Client: A tryptophan on a helix stands out at this site on the target, a HicB family antitoxin of a type II toxin-antitoxin system from Longimicrobium sp.

The target reads: MGDDSLLAHMYLRLPYTRRVGPDEDTIGESLFFAWVEELPGCESHGETADEALEWLADGISMYIGTMLEDGLEPPIPAGSTRPEHREGAIARVS

My 84-residue starting minibinder reads: MRRRAEVRAARRRLRRALRELLERGYPRSGRSLPEVFAAEARAIRRLLRAAVREFGLDREERKEVRRGFNEDLRELFREFRRRR

A model of the two together, with the target as the first chain:
Amino acid sequence: MGDDSLLAHMYLRLPYTRRVGPDEDTIGESLFFAWVEELPGCESHGETADEALEWLADGISMYIGTMLEDGLEPPIPAGSTRPEHREGAIARVS
Amino acid sequence: MRRRAEVRAARRRLRRALRELLERGYPRSGRSLPEVFAAEARAIRRLLRAAVREFGLDREERKEVRRGFNEDLRELFREFRRRR
């Protein structure tokens, strides 16, 4: 229960490329759309850029945590070192 | 601000709609739940917007609904994961 949470926290410290910009998908309203380039579909929106980025932080946490729970390796930013739990790195020579 | 019933109603609407989206996507594709969520992100965004509009949520109520939505989503992901 806490083990995947620790690994997720290590991923959350990686320098993911976060973007934010105006979202004109709504008629007559200016909203902001935020996303992570390395995590397809990891998106949020808000009434201001700061709000969209705040929600994006929650989205990143959910995205990473769910992938780890599913046994998947989340994408990592270019030039980053993949976080790992040392237990899984122990040689499996039998 | 004092419209907790509206916040709860919005959250229930979103939870139901989210379950329907996951039923549509998760068992059929073999994809992970984040991949299903990514494929439905625009629909989810529209559902959140519609709920905000229908219930007249102010800024703080929207934050509460969004936070609750994330909690509900995590719970639903675990539920669907266990259906293997």
């Amino acid at each position: 229960m806490g083990d995947d949470s620790l690994l997720a926290h290590m991923y959350l410290r990686l320098p993911y490329t976060r973007r934010v910009g105006p979202d004109e998908d709504t008629i007559g309203e200016s909203l902001f759309f935020a996303w992570v380039e390395e995590l397809p579909g990891c998106e949020s929106h808000g009434e201001t850029a700061d709000e969209a980025l705040e929600w994006l932080a929650d989205g990143i946490s959910m995205y990473i945590g769910t992938m780890l729970e599913d046994g998947l390796e989340p994408p990592i930013p270019a030039g980053s070192t993949r976080p790992e739990h040392r237990e899984g790195a122990i040689a499996r020579v039998s | 601000m004092r419209r907790r019933a509206e916040v709860r109603a919005a959250r229930r609407r979103l939870r139901r709609a989210l379950r329907e989206l996951l039923e549509r996507g998760y068992p059929r594709s073999g994809r992970s739940l984040p991949e299903v969520f990514a494929a439905e992100a625009r629909a989810i965004r529209r559902l959140l917007r519609a709920a905000v509009r229908e219930f007249g949520l102010d800024r703080e109520e929207r934050k509460e609904v969004r936070r609750g939505f994330n909690e509900d989503l995590r719970e639903l992901f675990r539920e669907f994961r266990r259906r293997r």

Consultant: All structures and binding outcomes here are computational estimates, and none has been measured. The starting design, which has no reliable pose, is the current lead.

Client: What does R49F do in the binder's second helix?

Consultant: It ranks about the same and is set aside. Neither arginine nor phenylalanine yields a dependable pose.

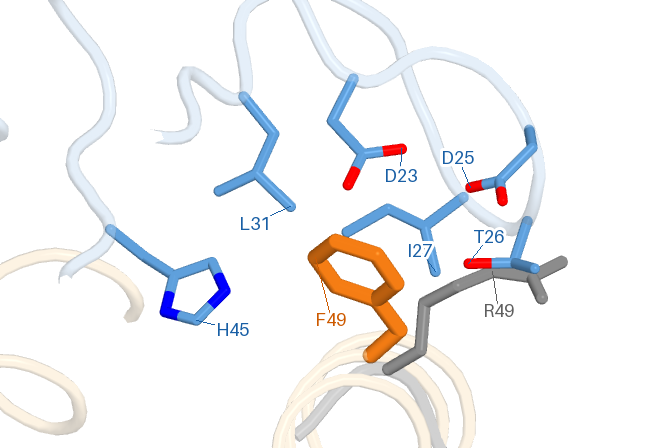
R49F near target Leu31 and His45, with the old binder overlaid on the new pose; old side chains are gray, new ones orange and target residues blue. Dashes in these pictures mark polar contacts in a single prediction; some don't hold up in repeat predictions, and the text doesn't count them.

Client: And N70M, in the third helix?

Consultant: Predicted binding is essentially unchanged, so Asn70 stays. The greasier side chain leaves the pose unresolved.

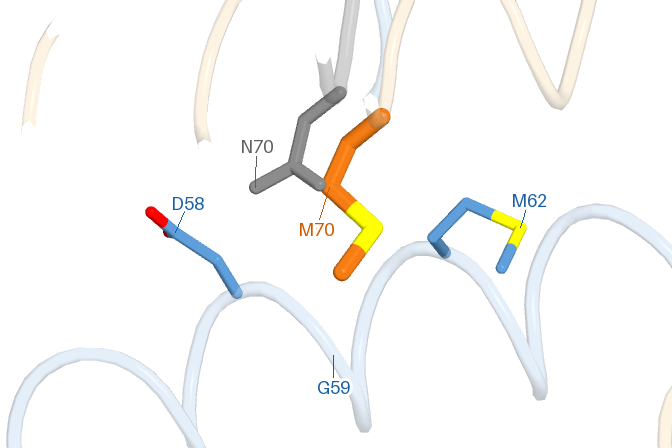
N70M near target Asp58 and Met62.

Client: What about R59K, in that helix?

Consultant: It ranks level and is not kept. The positive charge remains, as does the uncertain placement.

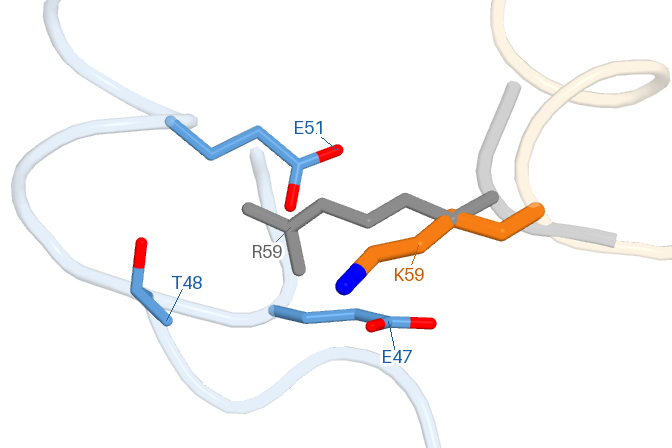
R59K near target Glu47 and Glu51.

Client: K63F with R78Y?

Consultant: That pair is expected to hurt and is dropped. Aromatics replace positive charges in the third helix, but there are no trustworthy contacts to explain the decline.

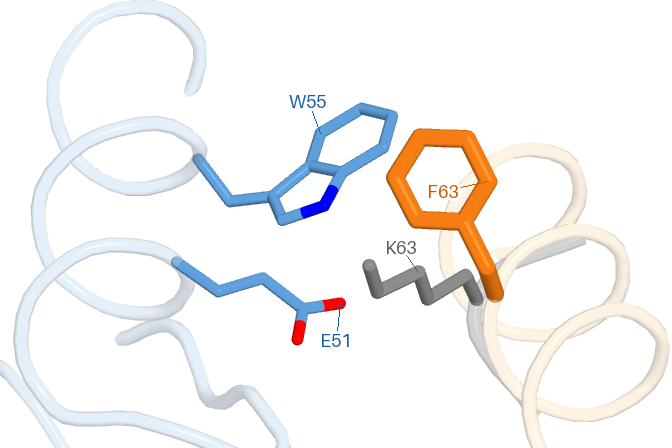
K63F near target Glu51 and Trp55, with the old binder overlaid.

Client: How does R67L fare?

Consultant: It makes little predicted difference, so Arg67 stays. The leucine, on the third helix, only grazes target Asp58.

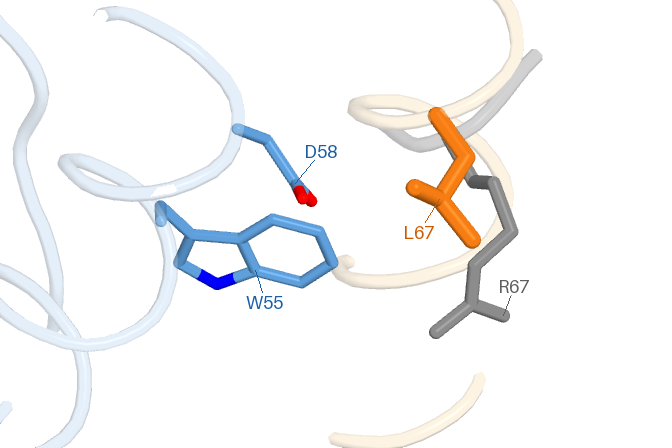
R67L near target Trp55 and Asp58.

Client: Suppose we combine P34E, F37L, N70D and R74E?

Consultant: The variant ranks worse and is discarded. Extra negative charge may suit this acidic target poorly, but without a settled pose I cannot blame any single change.

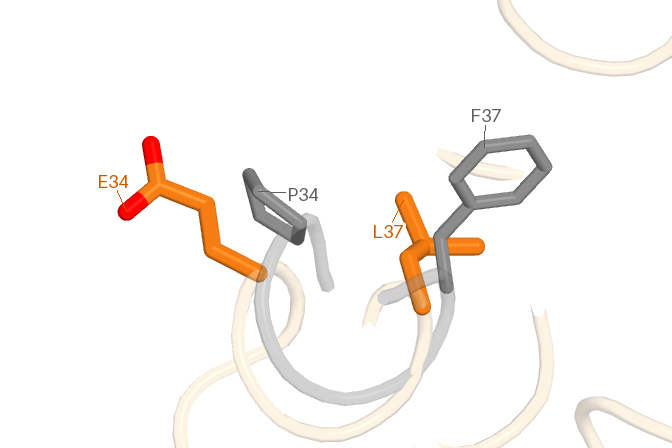
P34E and F37L, with the old binder overlaid and no target residue close enough to draw.

Client: What happens with R66H?

Consultant: It is predicted to bind better and becomes the current lead. Where the arginine had no reliable placement, His66 on the third helix rests against target Trp55. Its compact ring plausibly fits the indole better than a long, flexible side chain.

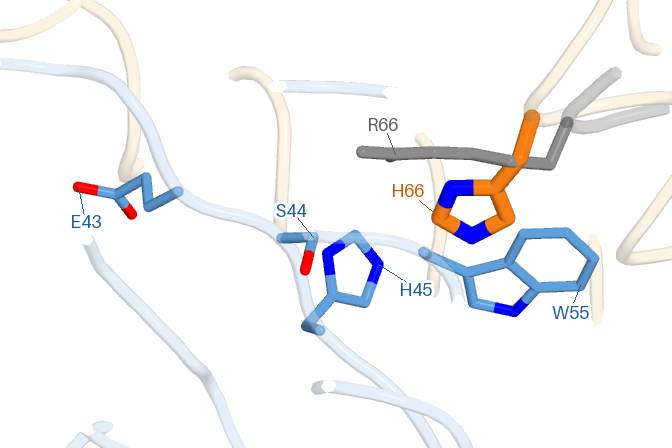
R66H near target His45 and Trp55.

Client: And R45A on that design?

Consultant: This is predicted to diminish binding, so Arg45 stays. From the second helix, the arginine forms salt bridges with target Asp23, Asp25 and Glu43 and lies against His45. Alanine can do none of that, and the pose becomes uncertain, suggesting that Arg45 anchors the binder on these acidic strands.

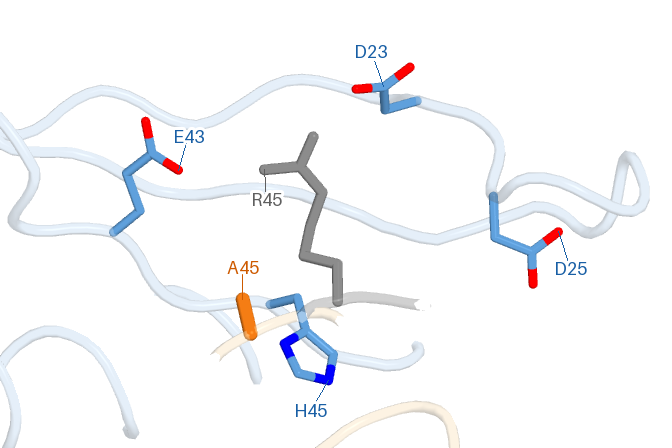
R45A near target Asp23, Asp25, Glu43 and His45.

Client: What of A41L, R49F, R59K and L73V together?

Consultant: They rank better, giving a new current lead. The pose shifts. Binder position 49 trades a salt bridge to target Asp23 and contact with Thr26 for a phenylalanine lying across Leu31, His45, Gly46 and Glu47. Glycine's lack of a side chain may leave room for the ring.

Binder Leu41 loses alanine's contact with target Glu43, Lys59 gives up arginine's salt bridge to Glu51, and Val73 meets Met62 as leucine did. No change earns sole credit, and R49F and R59K were each neutral on the starting design.

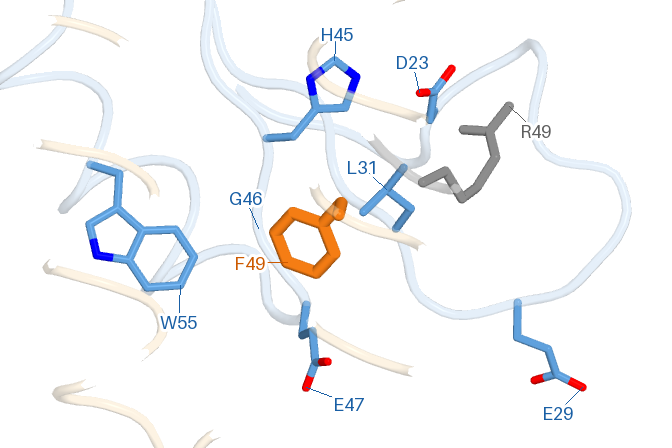
R49F near target Leu31, His45, Gly46 and Glu47.

Client: What if position 73 changes again, with V73E?

Consultant: That is predicted to boost binding greatly, and it becomes the current lead. Both side chains touch target Met62, so the local contact does not explain the gain. Elsewhere, binder Arg53 gains a salt bridge to target Asp25 as Arg46 loses one, while binder Ala50 reaches Asp25 and Arg67 reaches Trp55. Perhaps glutamate, which suits a helix better than valine, helps the binder seat itself.

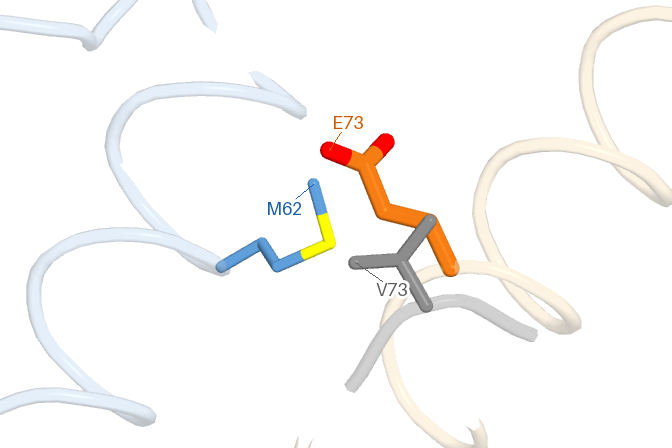
V73E beside target Met62.

Client: How about L33I with R81M?

Consultant: The pair is expected to help and joins the current lead. Binder position 33 brushes target Asp70 either way. Met81, late in the third helix, keeps arginine's packing against target Glu69 and Asp70 without the salt bridges, while binder Arg78 now pairs with Glu69. Packing may be enough at 81, though the two changes cannot be separated.

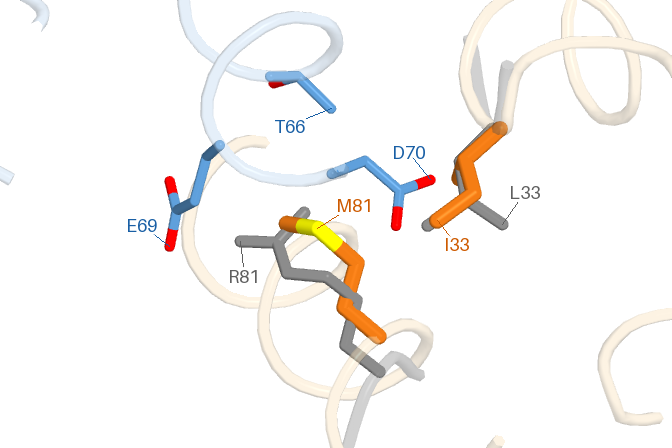
R81M and L33I near target Thr66, Glu69 and Asp70.

Client: And reversing the earlier change, with E73V?

Consultant: It ranks far worse, so Glu73 stays. Valine leaves target Met62 and only skims Gly41. The pose moves, and binder Phe49 loses target His45, Gly46 and Glu47. This supports the idea that Glu73 helps maintain the overall arrangement.

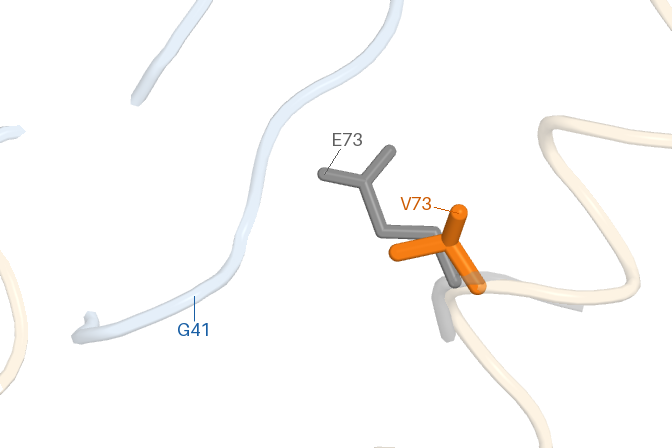
E73V near target Gly41, with the old binder overlaid.

Client: What about R2S and R83M, near the binder's ends?

Consultant: They are predicted to bind much worse and are rejected. Neither position steadily touches the target, before or after. Yet binder His66 loses its hydrogen bond to target Trp55, and Glu73 leaves Met62. Reduced positive charge or altered helix behavior could be responsible, but the contacts do not establish a cause.

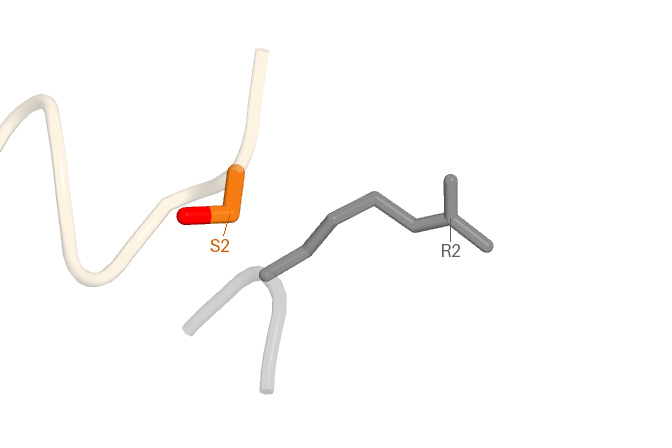
R2S, with no target residue close enough to draw.

Client: Take L47F, A50V, R53H and F77L as a set.

Consultant: Predicted binding falls sharply, and the current lead stands. Binder Arg53 had salt bridges to target Asp25 and Glu47 and hydrogen bonds to the backbone of Glu29 and Ser30. The shorter histidine manages only a hydrogen bond to Glu47. Binder Val50 loses target Asp25, Phe47 loses a faint touch on Thr26, and Leu77 keeps Met62 but not Thr66. Losing the arginine's network is a plausible cause, although the pose shifts and no change is isolated.

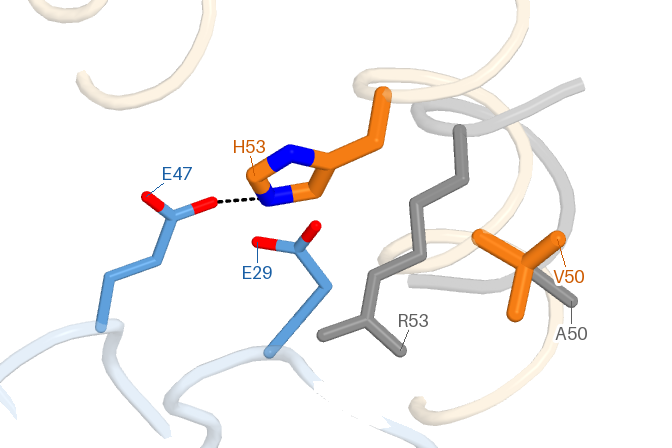
R53H and A50V near target Glu29 and Glu47, with the old binder overlaid.

Client: What does R42D do?

Consultant: It is expected to hurt badly and is dropped. Arg42, in the second helix, lies against target Phe33 and forms a salt bridge with Glu43. Aspartate leaves no dependable pose, probably because it is too short for that packing and repels the glutamate.

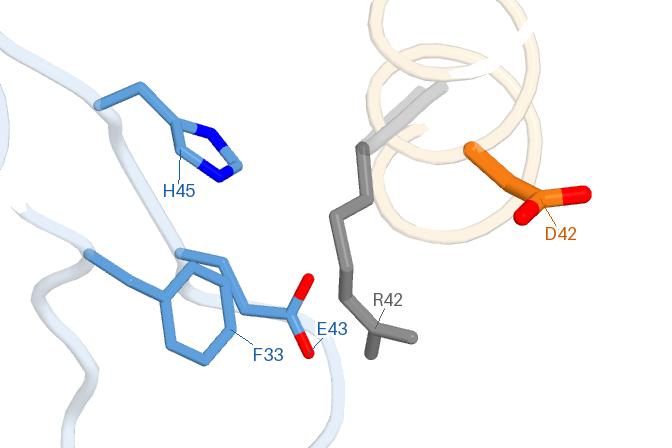
R42D near target Phe33 and Glu43.

Client: And A39L alongside R42D?

Consultant: This also ranks far worse and is not kept. Binder Ala39 had no lasting target contact, and leucine there does not make up for losing Arg42. The pose is again uncertain.

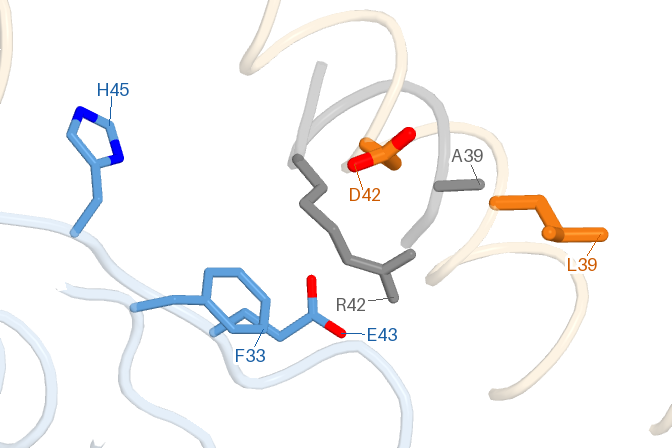
R42D and A39L near target Phe33, Glu43 and His45.

Client: What about L47M, A50V, E73V and F77D?

Consultant: Together they are predicted to diminish binding greatly, so they are discarded. No reliable pose survives. Previously, binder Leu47 grazed target Thr26, Ala50 met Asp25, and Glu73 and Phe77 lay against Met62. Aspartate seems a poor substitute for that nonpolar ring, but E73V was already very costly alone.

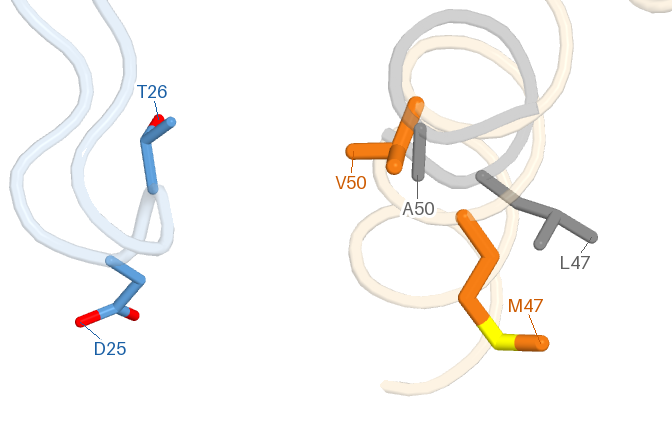
A50V and L47M near target Asp25 and Thr26.

Client: And R42D with N70M?

Consultant: The variant is predicted to bind far worse and is left behind. Binder Asn70 only lightly touched target Trp55, Asp58 and Met62, and the variant has no settled pose. R42D could account for the loss by itself, so we learn little about methionine.

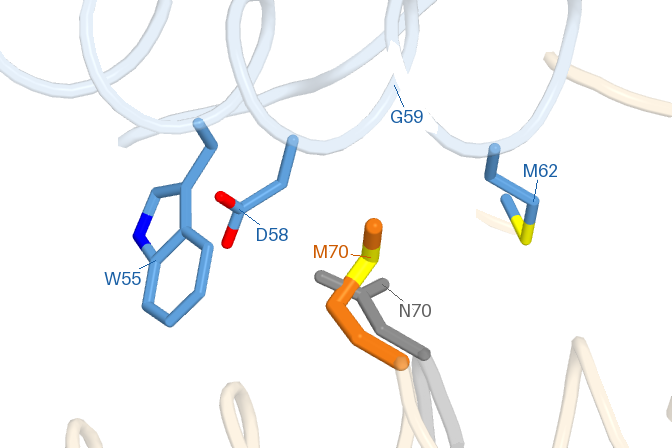
N70M near target Trp55, Asp58 and Met62, with the variant overlaid on the earlier pose.

Client: Which design comes out best overall?

Consultant: The current lead, carrying L33I, A41L, R49F, R59K, R66H, L73E and R81M relative to the start. It ranks far better than the starting design, and its interface is predicted with confidence.

Its sequence is: MRRRAEVRAARRRLRRALRELLERGYPRSGRSIPEVFAAELRAIRRLLFAAVREFGLDKEERKEVHRGFNEDERELFREFMRRR

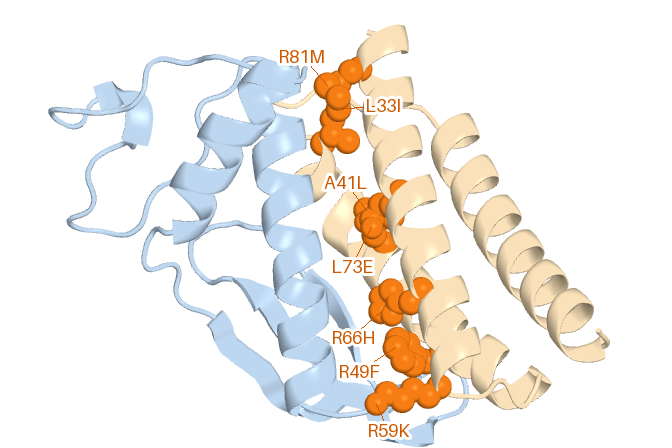
The final complex, with the target pale blue, the binder pale orange and side chains that differ from the start as orange spheres.

Client: So what does this target want from a binder?

Consultant: The predictions favor long, positive side chains on the second helix facing the target's acidic strands and loops. Binder Arg42 and Arg45 pair with target Glu43, Arg46 with Asp23, and Arg53 with Asp25 and Glu47. Among them, aromatic Phe49 covers target Leu31 and Gly46, and small Ala50 fits beside Asp25.

On the third helix, they favor histidine at 66 against target Trp55 and glutamate over valine at 73, beside Met62. Binder Phe77 supplies nonpolar packing on target Met62 and Thr66, and Met81 lies against Glu69 and Asp70.

Single changes support positions 42, 45, 66 and 73 most directly, while the rest depend on contacts or combined changes. The predictions argue against aspartate at 42, alanine at 45 and valine at 73, and against assuming that arginines outside the interface can be replaced freely.